# Tuning an antibody Fv against an HPr domain-containing protein

Target, an HPr domain-containing protein from Lachnospiraceae: METVKISIPDSEAVNDFVNKTSSFSFDLNLGRGSRIVDAKSFLGVLFLGIGNVCDLSAPKEYMHLVEEKLGEYVVKSASKAS

Starting Fv: VH: QVQLQESGPGLVKPSETLSLTCTVSGGSISGPFYSWGWIRQPPGKGLEWIGSIFPVGYAAYNPSLKSRVTISVDTSKNQFSLKMNSMTAADTAVYYCARQNYELDEDDEDEIIGSIDYWGQGTLVTVSS VL: QSALTQPPSVSGAPGQRVAISCTGSSADSRFGSNVHWYQQLPRTAPKLLIYGNTKRASGVPDRFSGSQSGTSASLVITGLQPEDEADYFCQSADTDNLISVFGTGTKVTVL

Predicted structure:
């Protein structure tokens, strides 16, 4: 499993995000701190994901597909390494 | 305070499409943690959940009905609707619209409620030639 | 098919206690661990009685109580009254997939 940082701004974005994650045949998880939810779960993403940076986890061999499809939600850490 | 009222035809011919509308009053349809759904009850029988929709357009359906059901929402009219294709006599039922509460439980913040807290009065739909 | 199973009927005399079970399939753990109960009086829409296994909805008398263990839930009516004669349904939701199921329903008869 590999992770990428993502940010989801509002509930309309949650709908778009979950529709995209639901199109994948492999499992994805969304994490924040110690909380982990299924990234295909509309309510899980709604409750966990809005307003802050989360960790999106997927199998390493599929992470390139995740970053392509969900690229608009991917947080680039260019200016702050920590 | 929230009230739901079904409207639509009471008689549908076999093979045709049922179209029902639910009008919400006394509250807004737009909250993110409520879904708006349909439940049916054949005369003298139990309740069958058909499906529901969140205001942003995310819908879920009973797997046994999914191929012929569409639920949609119009937040500007404070309404949501049901379309069910290919009606048969077995679809004769009272159809209820309803609000489903997906807020977190006050006593257990990890537990989503999931109950149906408001029901319409129901409308009988008869499928007959 | 995996559903929430209830007895078809229960009965009691006024003042007695009746209990209604709502049992999920052991093969399907999505339902039966967070259960809600509805009362349907004759020729009316259902109304919420109990949610979250144990919590009474507003205006529901305390003679109605709920409990849950494993994949089975129970609604108990103590001090049975003639107006309690109704159909009772349990319901549970799979909150990951947003799918709900109702129990098979129980007719309560007051003797």
């Amino acid at each position: 499993m590999e992770t990428v940082k993502i940010s989801i701004p509002d509930s309309e974005a949650v709908n778009d995000f979950v529709n995209k994650t639901s199109s994948f045949s492999f499992d994805l998880n969304l994490g924040r701190g110690s909380r982990i939810v299924d990234a295909k779960s509309f309510l899980g993403v709604l409750f966990l994901g809005i307003g802050n940076v989360c960790d999106l986890s997927a199998p390493k061999e599929y992470m390139h597909l995740v970053e392509e499809k969900l690229g608009e939600y991917v947080v680039k850490s260019a200016s702050k390494a920590s | 305070q929230v009230q739901l009222q079904e409207s639509g035809p009471g008689l549908v011919k076999p093979s045709e499409t049922l179209s029902l509308t639910c009008t919400v009053s006394g509250g807004s349809i737009s909250g993110p943690f409520y879904s708006w759904g349909w439940i049916r009850q054949p005369p003298g029988k139990g309740l069958e959940w058909i499906g529901s929709i969140f205001p942003v357009g995310y819908a879920a359906y009973n797997p046994s009905l999914k191929s012929r059901v569409t639920i949609s929402v119009d937040t500007s009219k404070n309404q949501f609707s049901l379309k069910m294709n290919s009606m048969t006599a077995a679809d004769t039922a009272v159809y209820y619209c309803a609000r489903q509460n997906y807020e977190l439980d006050e006593d257990d913040e990890d537990e989503i409620i999931g109950s149906i807290d408001y029901w319409g009065q129901g409308t009988l739909v008869t499928v007959s030639s | 098919q995996s559903a929430l199973t209830q007895p078809p009927s229960v009965s009691g005399a006024p003042g007695q206690r009746v209990a209604i079970s709502c049992t999920g399939s052991s093969a399907d753990s999505r339902f039966g661990s967070n259960v809600h109960w509805y009362q349907q009086l004759p020729r009316t829409a259902p109304k919420l009685l109990i949610y979250g296994n144990t919590k009474r909805a507003s205006g529901v008398p305390d003679r109605f109580s709920g409990s849950q263990s494993g994949t089975s839930a129970s609604l108990v009516i103590t001090g049975l009254q003639p107006e309690d004669e109704a159909d009772y349904f349990c319901q549970s939701a799979d909150t990951d997939n947003l799918i709900s199921v109702f129990g098979t329903g129980t007719k309560v008869t007051v003797l």

HC and LC mark the antibody's heavy and light chains, and residues with neither label belong to the target. Numbering is sequential along each chain.

The site centered on a hydrophobic helical patch of Phe42, Leu43, Leu46 and Phe47, covered mainly by heavy-chain loops. Beside it lay the largely polar helical residues Ser11, Glu12, Asn15, Val18 and Asn19, while a strand supplied Arg35.

All structures and outcomes here were computed, and none was tested experimentally. Each variant was built on and compared with the working design, the best sequence up to that point.

## 1. HC Pro32 and HC Tyr34

With HC p.Pro32Ala and HC p.Tyr34Val, the antibody was predicted to outperform the starting design. HC Ala32 only grazed Leu46, as proline had, and HC position 34 made no stable contact before or after. The contacts did not explain the gain. Both substitutions were kept.

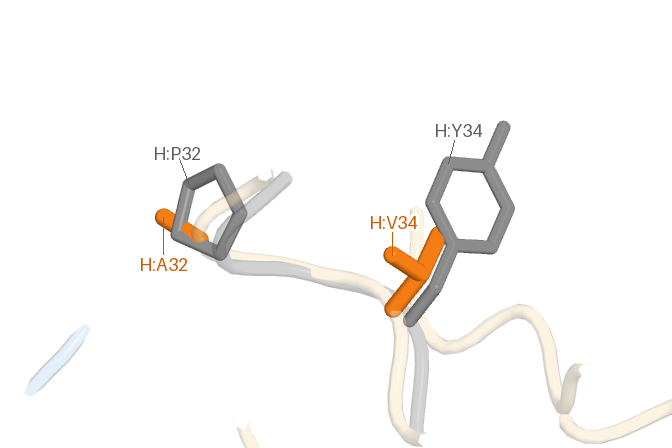
HC p.Pro32Ala and HC p.Tyr34Val, with old side chains gray and new ones orange; target residues, blue in other close-ups, are too distant to appear. The close-ups each come from a single predicted structure, whose polar contacts are dashed; the discussion ignores those that don't recur across predictions.

## 2. HC Tyr58 and HC Leu104

Together, HC p.Tyr58Arg and HC p.Leu104Pro were predicted to strengthen binding greatly. In CDR-H2, tyrosine had rested against Asn15, Val18 and Phe42. Arginine still touched Asn15 and Phe42, but also hydrogen-bonded to the Asn15 backbone and the Asn15 and Asn19 side chains. HC Pro104 retained leucine's contact with Phe47. Elsewhere, HC Val56 lost its backbone hydrogen bond to Asn15, and LC Leu98 left Phe42.

Arginine's hydrogen-bond donors plausibly suited this carbonyl-rich surface, though proline may also have helped by stiffening CDR-H3. Both entered the working design.

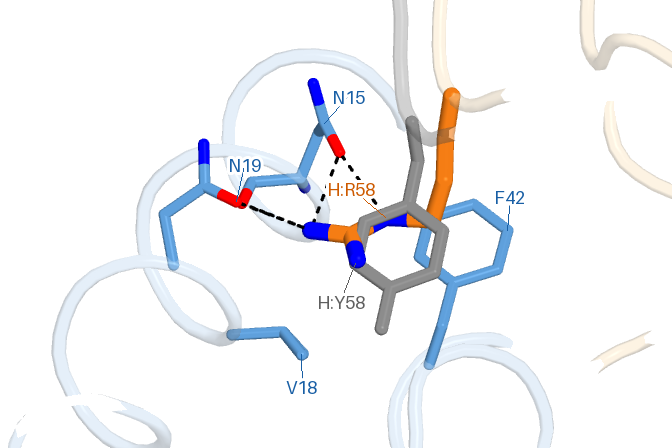
HC p.Tyr58Arg beside Asn15, Val18, Asn19 and Phe42.

## 3. HC Phe33 and HC Tyr102

After HC p.Phe33Gly and HC p.Tyr102Thr, predicted affinity fell sharply. HC Phe33 had covered Leu46 and Phe47, and HC Tyr102 had met Leu43. The variant could not be placed reliably and was discarded. Removing both rings probably stripped away too much hydrophobic packing.

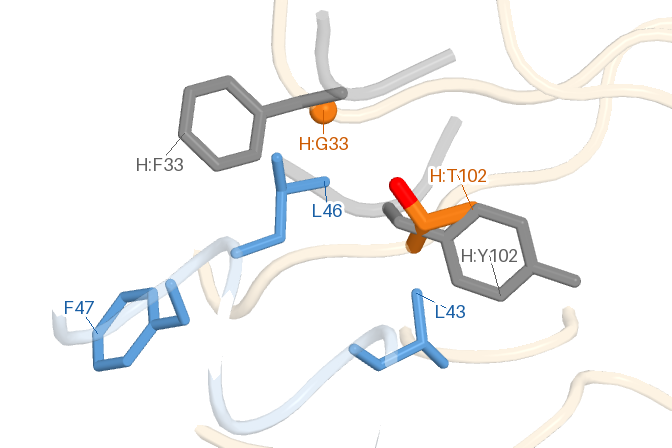
HC p.Phe33Gly and HC p.Tyr102Thr with Leu43, Leu46 and Phe47.

## 4. HC Val56 and LC Thr95

The modelled effect of HC p.Val56Met and LC p.Thr95Asp on binding was strongly detrimental. Valine had nestled among Ser11, Glu12, Asn15 and Phe42, and threonine against Leu43. No dependable complex emerged, so crowding by methionine or a misplaced charge beside Leu43 remained conjecture. Neither was kept.

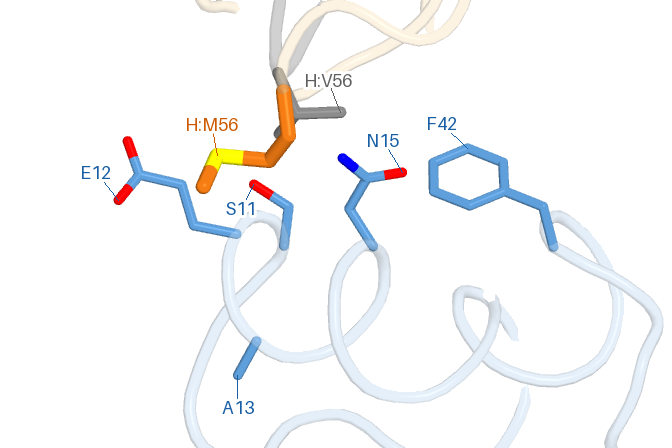
HC p.Val56Met overlaid on the earlier pose, near Ser11, Glu12, Asn15 and Phe42.

## 5. HC Phe33 and HC Phe54

For HC p.Phe33Tyr with HC p.Phe54Tyr, the predicted outcome was a large loss of target engagement. HC Phe33 had lain against Leu46 and Phe47, and HC Phe54 against Phe42 and Leu43. Hydroxyls are costly to bury without partners, a possible explanation, although the new geometry was uncertain. Both phenylalanines stayed.

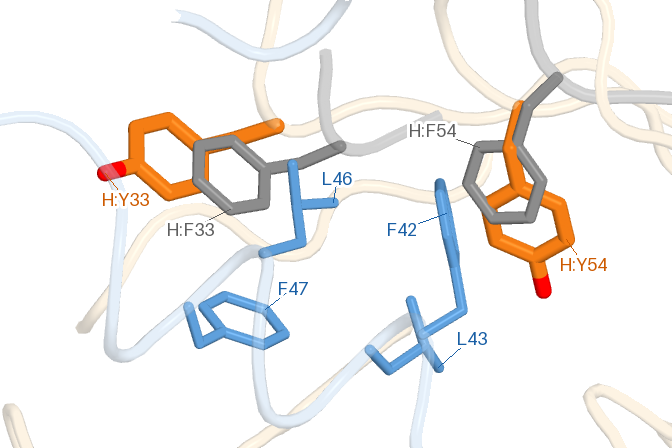
HC p.Phe33Tyr and HC p.Phe54Tyr with Phe42, Leu43, Leu46 and Phe47.

## 6. HC Phe54 and HC Asp110

The sequence containing HC p.Phe54Tyr and HC p.Asp110Gln was predicted to bind far more loosely. It added a hydroxyl to the ring that had faced Phe42 and Leu43, and removed the charge that had paired with Arg35. Either could have hurt. The variant had no trustworthy pose and was dropped.

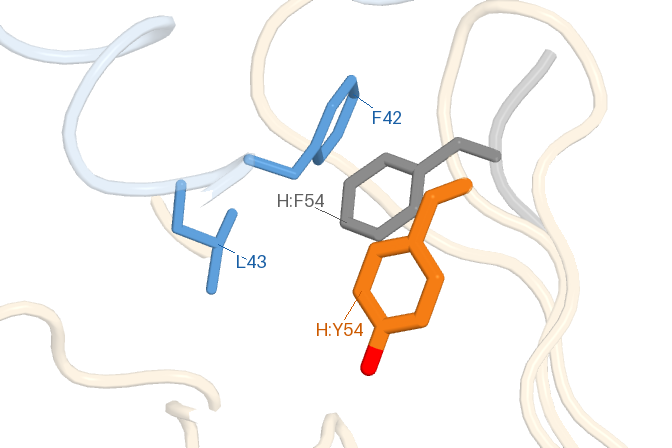
HC p.Phe54Tyr overlaid on the earlier pose, near Phe42 and Leu43.

## 7. HC Asp110 and HC Ile112

With HC p.Asp110His and HC p.Ile112Asn, the antibody was predicted to perform much like the working design. Histidine traded the Arg35 salt bridge for packing against Phe47, while asparagine gave up isoleucine's contact with Leu43. HC Ile113 reached Phe47, but HC Phe54, HC Arg58 and HC Pro104 each lost some packing. Gains and losses may have balanced, and the salt bridge appeared replaceable. Neither substitution was adopted.

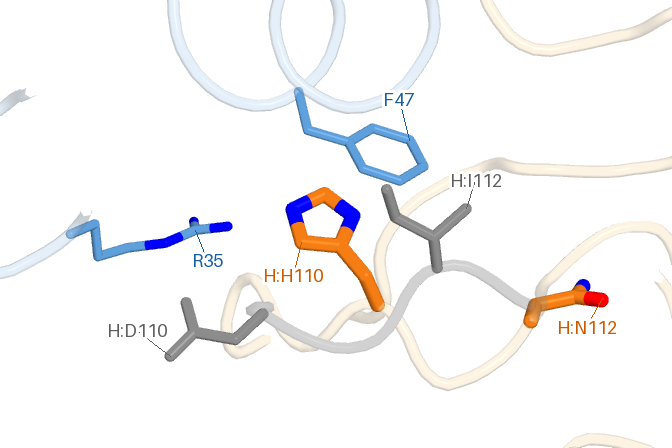
HC p.Asp110His and HC p.Ile112Asn near Arg35 and Phe47, with the old binder overlaid on the new pose.

## 8. HC Phe33 and HC Arg58

In the computational screen, HC p.Phe33Tyr with HC p.Arg58Tyr weakened binding greatly. No reliable structure resulted. Losing arginine's hydrogen bonds to Asn15 and Asn19 was a plausible cause, as was a hydroxyl near Leu46 and Phe47. The pair was rejected.

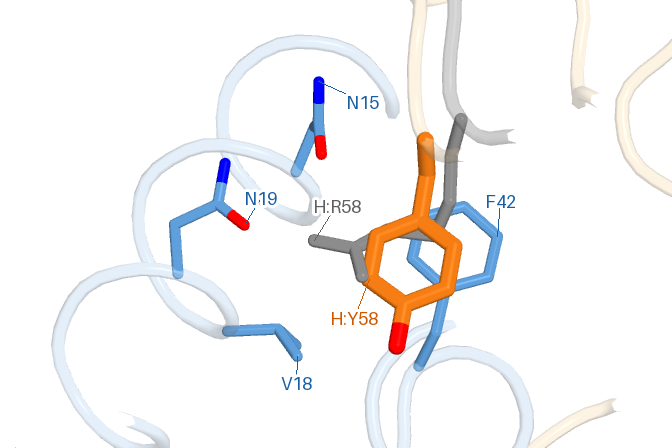
HC p.Arg58Tyr beside Asn15, Val18, Asn19 and Phe42.

## 9. HC Phe54 and HC Tyr102

As a result of HC p.Phe54Met and HC p.Tyr102Lys, predicted affinity dropped steeply. Rings that together had covered Phe42 and Leu43 became flexible chains, one charged, which presumably matched the nonpolar surface poorly. The binding mode was unresolved, and both rings stayed.

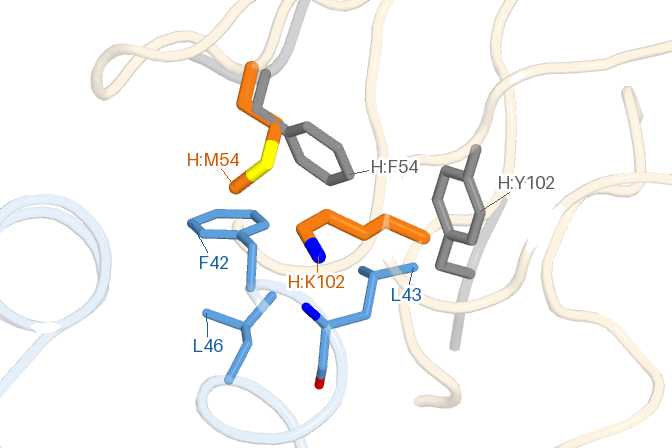
HC p.Phe54Met and HC p.Tyr102Lys overlaid on the earlier pose, near Phe42, Leu43 and Leu46.

## 10. HC Val56, HC Arg58 and HC Ile112

The computed effect of HC p.Val56Leu, HC p.Arg58Val and HC p.Ile112Val on binding was severely unfavorable. They respectively added bulk near Ser11 and Glu12, removed the donors for Asn15 and Asn19, and shortened a side chain touching Leu43. No credible pose indicated which mattered, and none was retained.

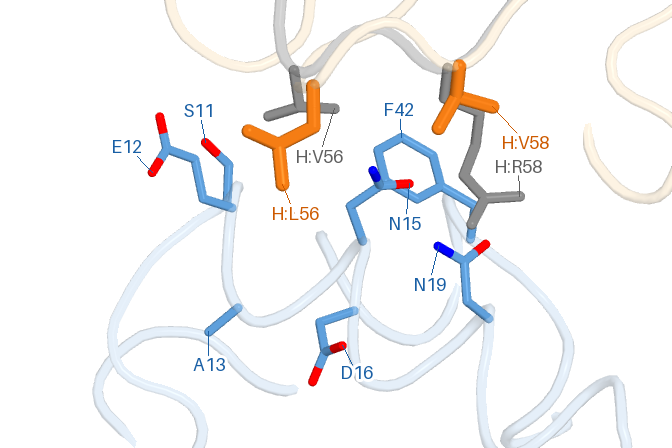
HC p.Val56Leu and HC p.Arg58Val overlaid on the earlier pose, near Ser11, Glu12, Asn15, Asn19 and Phe42.

## 11. HC Phe33 and HC Arg58

For HC p.Phe33Ile with HC p.Arg58Tyr, the expected outcome was much poorer engagement. Isoleucine kept Phe47 but lost Leu46. Tyrosine settled against Asn15, Val18 and Phe42 without arginine's hydrogen bonds. HC Val56 and LC Leu98 regained the contacts lost in variant 2, while HC Ile112 and LC Thr95 left Leu43. The restored contacts apparently could not compensate, and the variant was set aside.

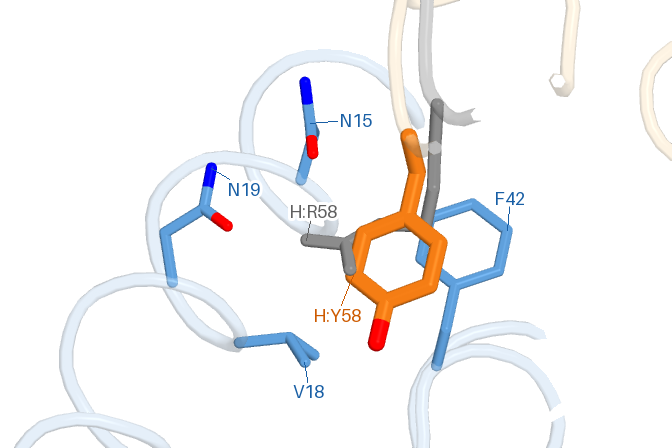
HC p.Arg58Tyr with Asn15, Val18, Asn19 and Phe42.

## 12. HC Asn101, HC Glu103 and LC Thr95

The sequence containing HC p.Asn101Arg, HC p.Glu103Gln and LC p.Thr95Pro was predicted to bind more tightly. Neither HC position had made stable contact, and now only HC Gln103 brushed Phe47. LC Pro95 merely skimmed Ser41 and Leu43, whereas threonine had packed against the latter.

Elsewhere, HC Ile113 gained Leu43 and Phe47, and the HC Asp105 backbone hydrogen-bonded to Arg35. The HC Asp110 salt bridge disappeared, and HC Phe54 and HC Ile112 left Leu43. The benefit may therefore have come indirectly, through a rearranged CDR-H3. All three substitutions were carried forward.

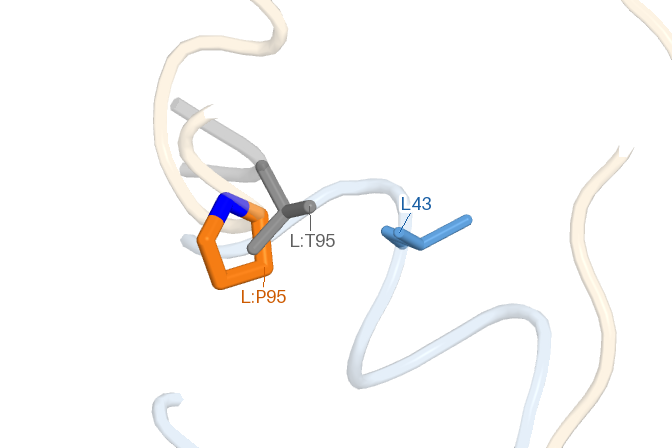
LC p.Thr95Pro beside Leu43.

## 13. HC Phe33 and HC Tyr102

With HC p.Phe33Tyr and HC p.Tyr102Lys, the antibody was predicted to fall far short of the working design. The original rings had jointly covered Leu43, Leu46 and Phe47, where a hydroxyl and a charge were probably unwelcome. The variant lacked a convincing pose and was discarded.

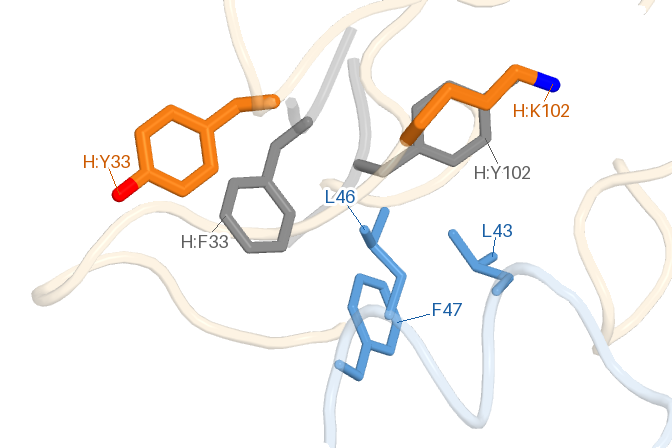
HC p.Phe33Tyr and HC p.Tyr102Lys overlaid on the earlier pose, near Leu43, Leu46 and Phe47.

## 14. HC Phe54, HC Arg58 and HC Tyr102

Combining HC p.Phe54Ile, HC p.Arg58His and HC p.Tyr102Arg was predicted to weaken binding severely. The rings facing Phe42, Leu43 and Phe47 were gone, and histidine may have been too short to span Asn15 and Asn19. The new contacts could not be determined, and the working design stood.

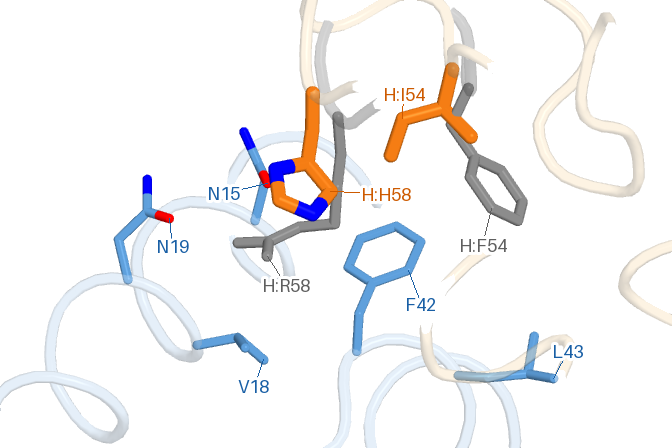
HC p.Phe54Ile and HC p.Arg58His overlaid on the earlier pose, near Asn15, Val18, Asn19, Phe42 and Leu43.

## 15. HC Asp105, LC Asp96 and LC Leu98

After HC p.Asp105Phe, LC p.Asp96Ser and LC p.Leu98Tyr, computed affinity decreased greatly. HC Phe105 leaned on Arg35 without the former backbone hydrogen bond. LC Ser96 grazed Ser41 as aspartate had, LC Tyr98 reached Phe42 as well as Leu43, and HC Phe54 regained Leu43. Losing a polar partner for Arg35 may have outweighed the extra packing. Nothing was carried forward.

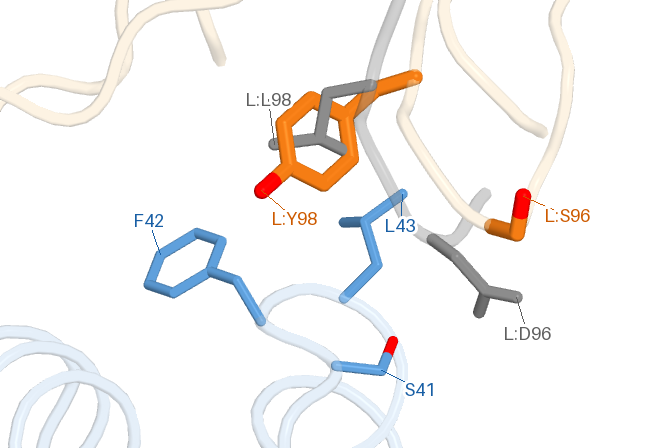
LC p.Asp96Ser and LC p.Leu98Tyr with Ser41, Phe42 and Leu43.

## 16. HC Arg58 and HC Glu111

The predicted effect of HC p.Arg58Leu and HC p.Glu111Pro on binding was highly detrimental. Leucine touched only Phe42, abandoning Asn15, Val18 and Asn19, and proline scarcely reached Phe47, where glutamate had packed. These losses seemingly outweighed a new salt bridge from HC Asp105 to Arg35 and the return of HC Phe54 to Leu43. Both substitutions were rejected.

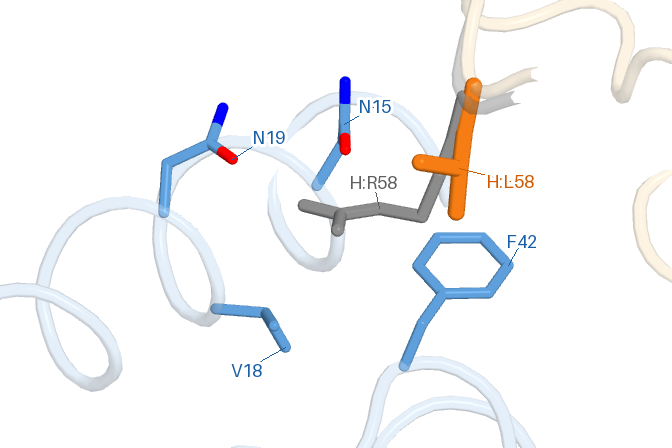
HC p.Arg58Leu beside Asn15, Val18, Asn19 and Phe42.

## 17. HC Ala32, HC Tyr102 and LC Leu98

For HC p.Ala32Leu, HC p.Tyr102Phe and LC p.Leu98Phe, the modelled outcome was a large loss of engagement. HC Leu32 stayed peripheral, HC Phe102 kept Leu43 and Phe47, and LC Phe98 kept Leu43. HC Ile113 left Leu43 as HC Phe54 regained it, and HC Glu106 formed a salt bridge with Arg35. These shifts offered no clear explanation. The variant was dropped.

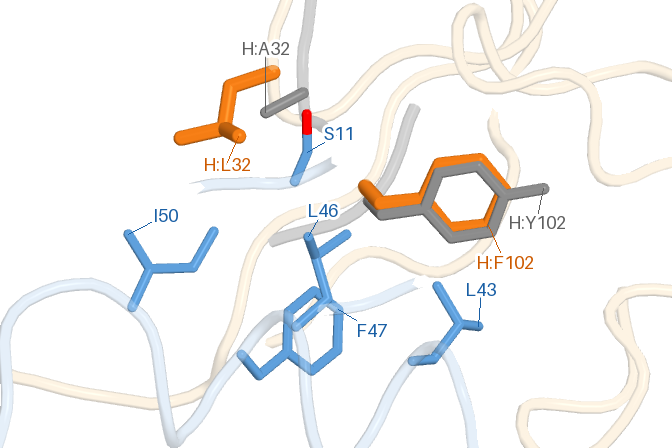
HC p.Ala32Leu and HC p.Tyr102Phe with Ser11, Leu43, Leu46, Phe47 and Ile50.

## The resulting design

Variant 12 was the best overall, with a confidently modelled interface and far better predicted binding than the start. It carried HC p.Pro32Ala, HC p.Tyr34Val, HC p.Tyr58Arg, HC p.Asn101Arg, HC p.Glu103Gln, HC p.Leu104Pro and LC p.Thr95Pro.

Final Fv: VH: QVQLQESGPGLVKPSETLSLTCTVSGGSISGAFVSWGWIRQPPGKGLEWIGSIFPVGRAAYNPSLKSRVTISVDTSKNQFSLKMNSMTAADTAVYYCARQRYQPDEDDEDEIIGSIDYWGQGTLVTVSS VL: QSALTQPPSVSGAPGQRVAISCTGSSADSRFGSNVHWYQQLPRTAPKLLIYGNTKRASGVPDRFSGSQSGTSASLVITGLQPEDEADYFCQSADPDNLISVFGTGTKVTVL

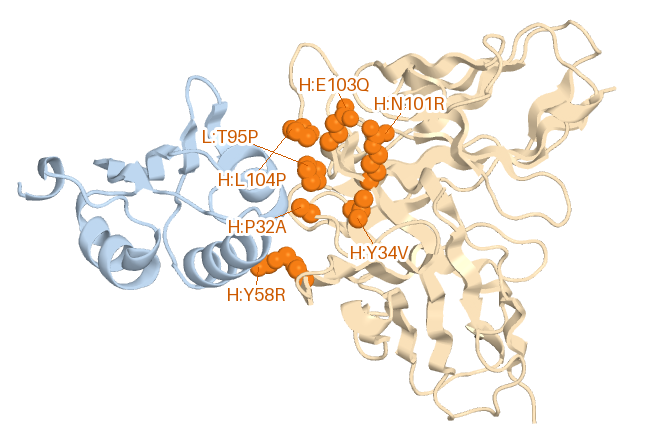
The final complex, with the target pale blue, the binder pale orange and side chains that differ from the start as orange spheres.

## What the target wanted from a binder

Substitutions always came in groups, so preferences at single positions remained inferences. The predictions favored largely nonpolar cover for the hydrophobic helix: aromatic HC Phe33 over Leu46 and Phe47, HC Phe54 over Phe42, and HC Tyr102 over Leu43 and Phe47, supported by HC Pro104, HC Ile113 and LC Leu98.

At the polar edge, they favored compact HC Val56 and a long hydrogen-bond donor, HC Arg58, reaching Asn15 and Asn19. Arg35 was met by the HC Asp105 backbone and did not appear to require a salt bridge.

The predictions disfavored combinations that replaced HC Arg58, enlarged HC Val56, or altered the central aromatic residues, even by a hydroxyl. Extra packing or a new salt bridge was no guarantee of better predicted binding.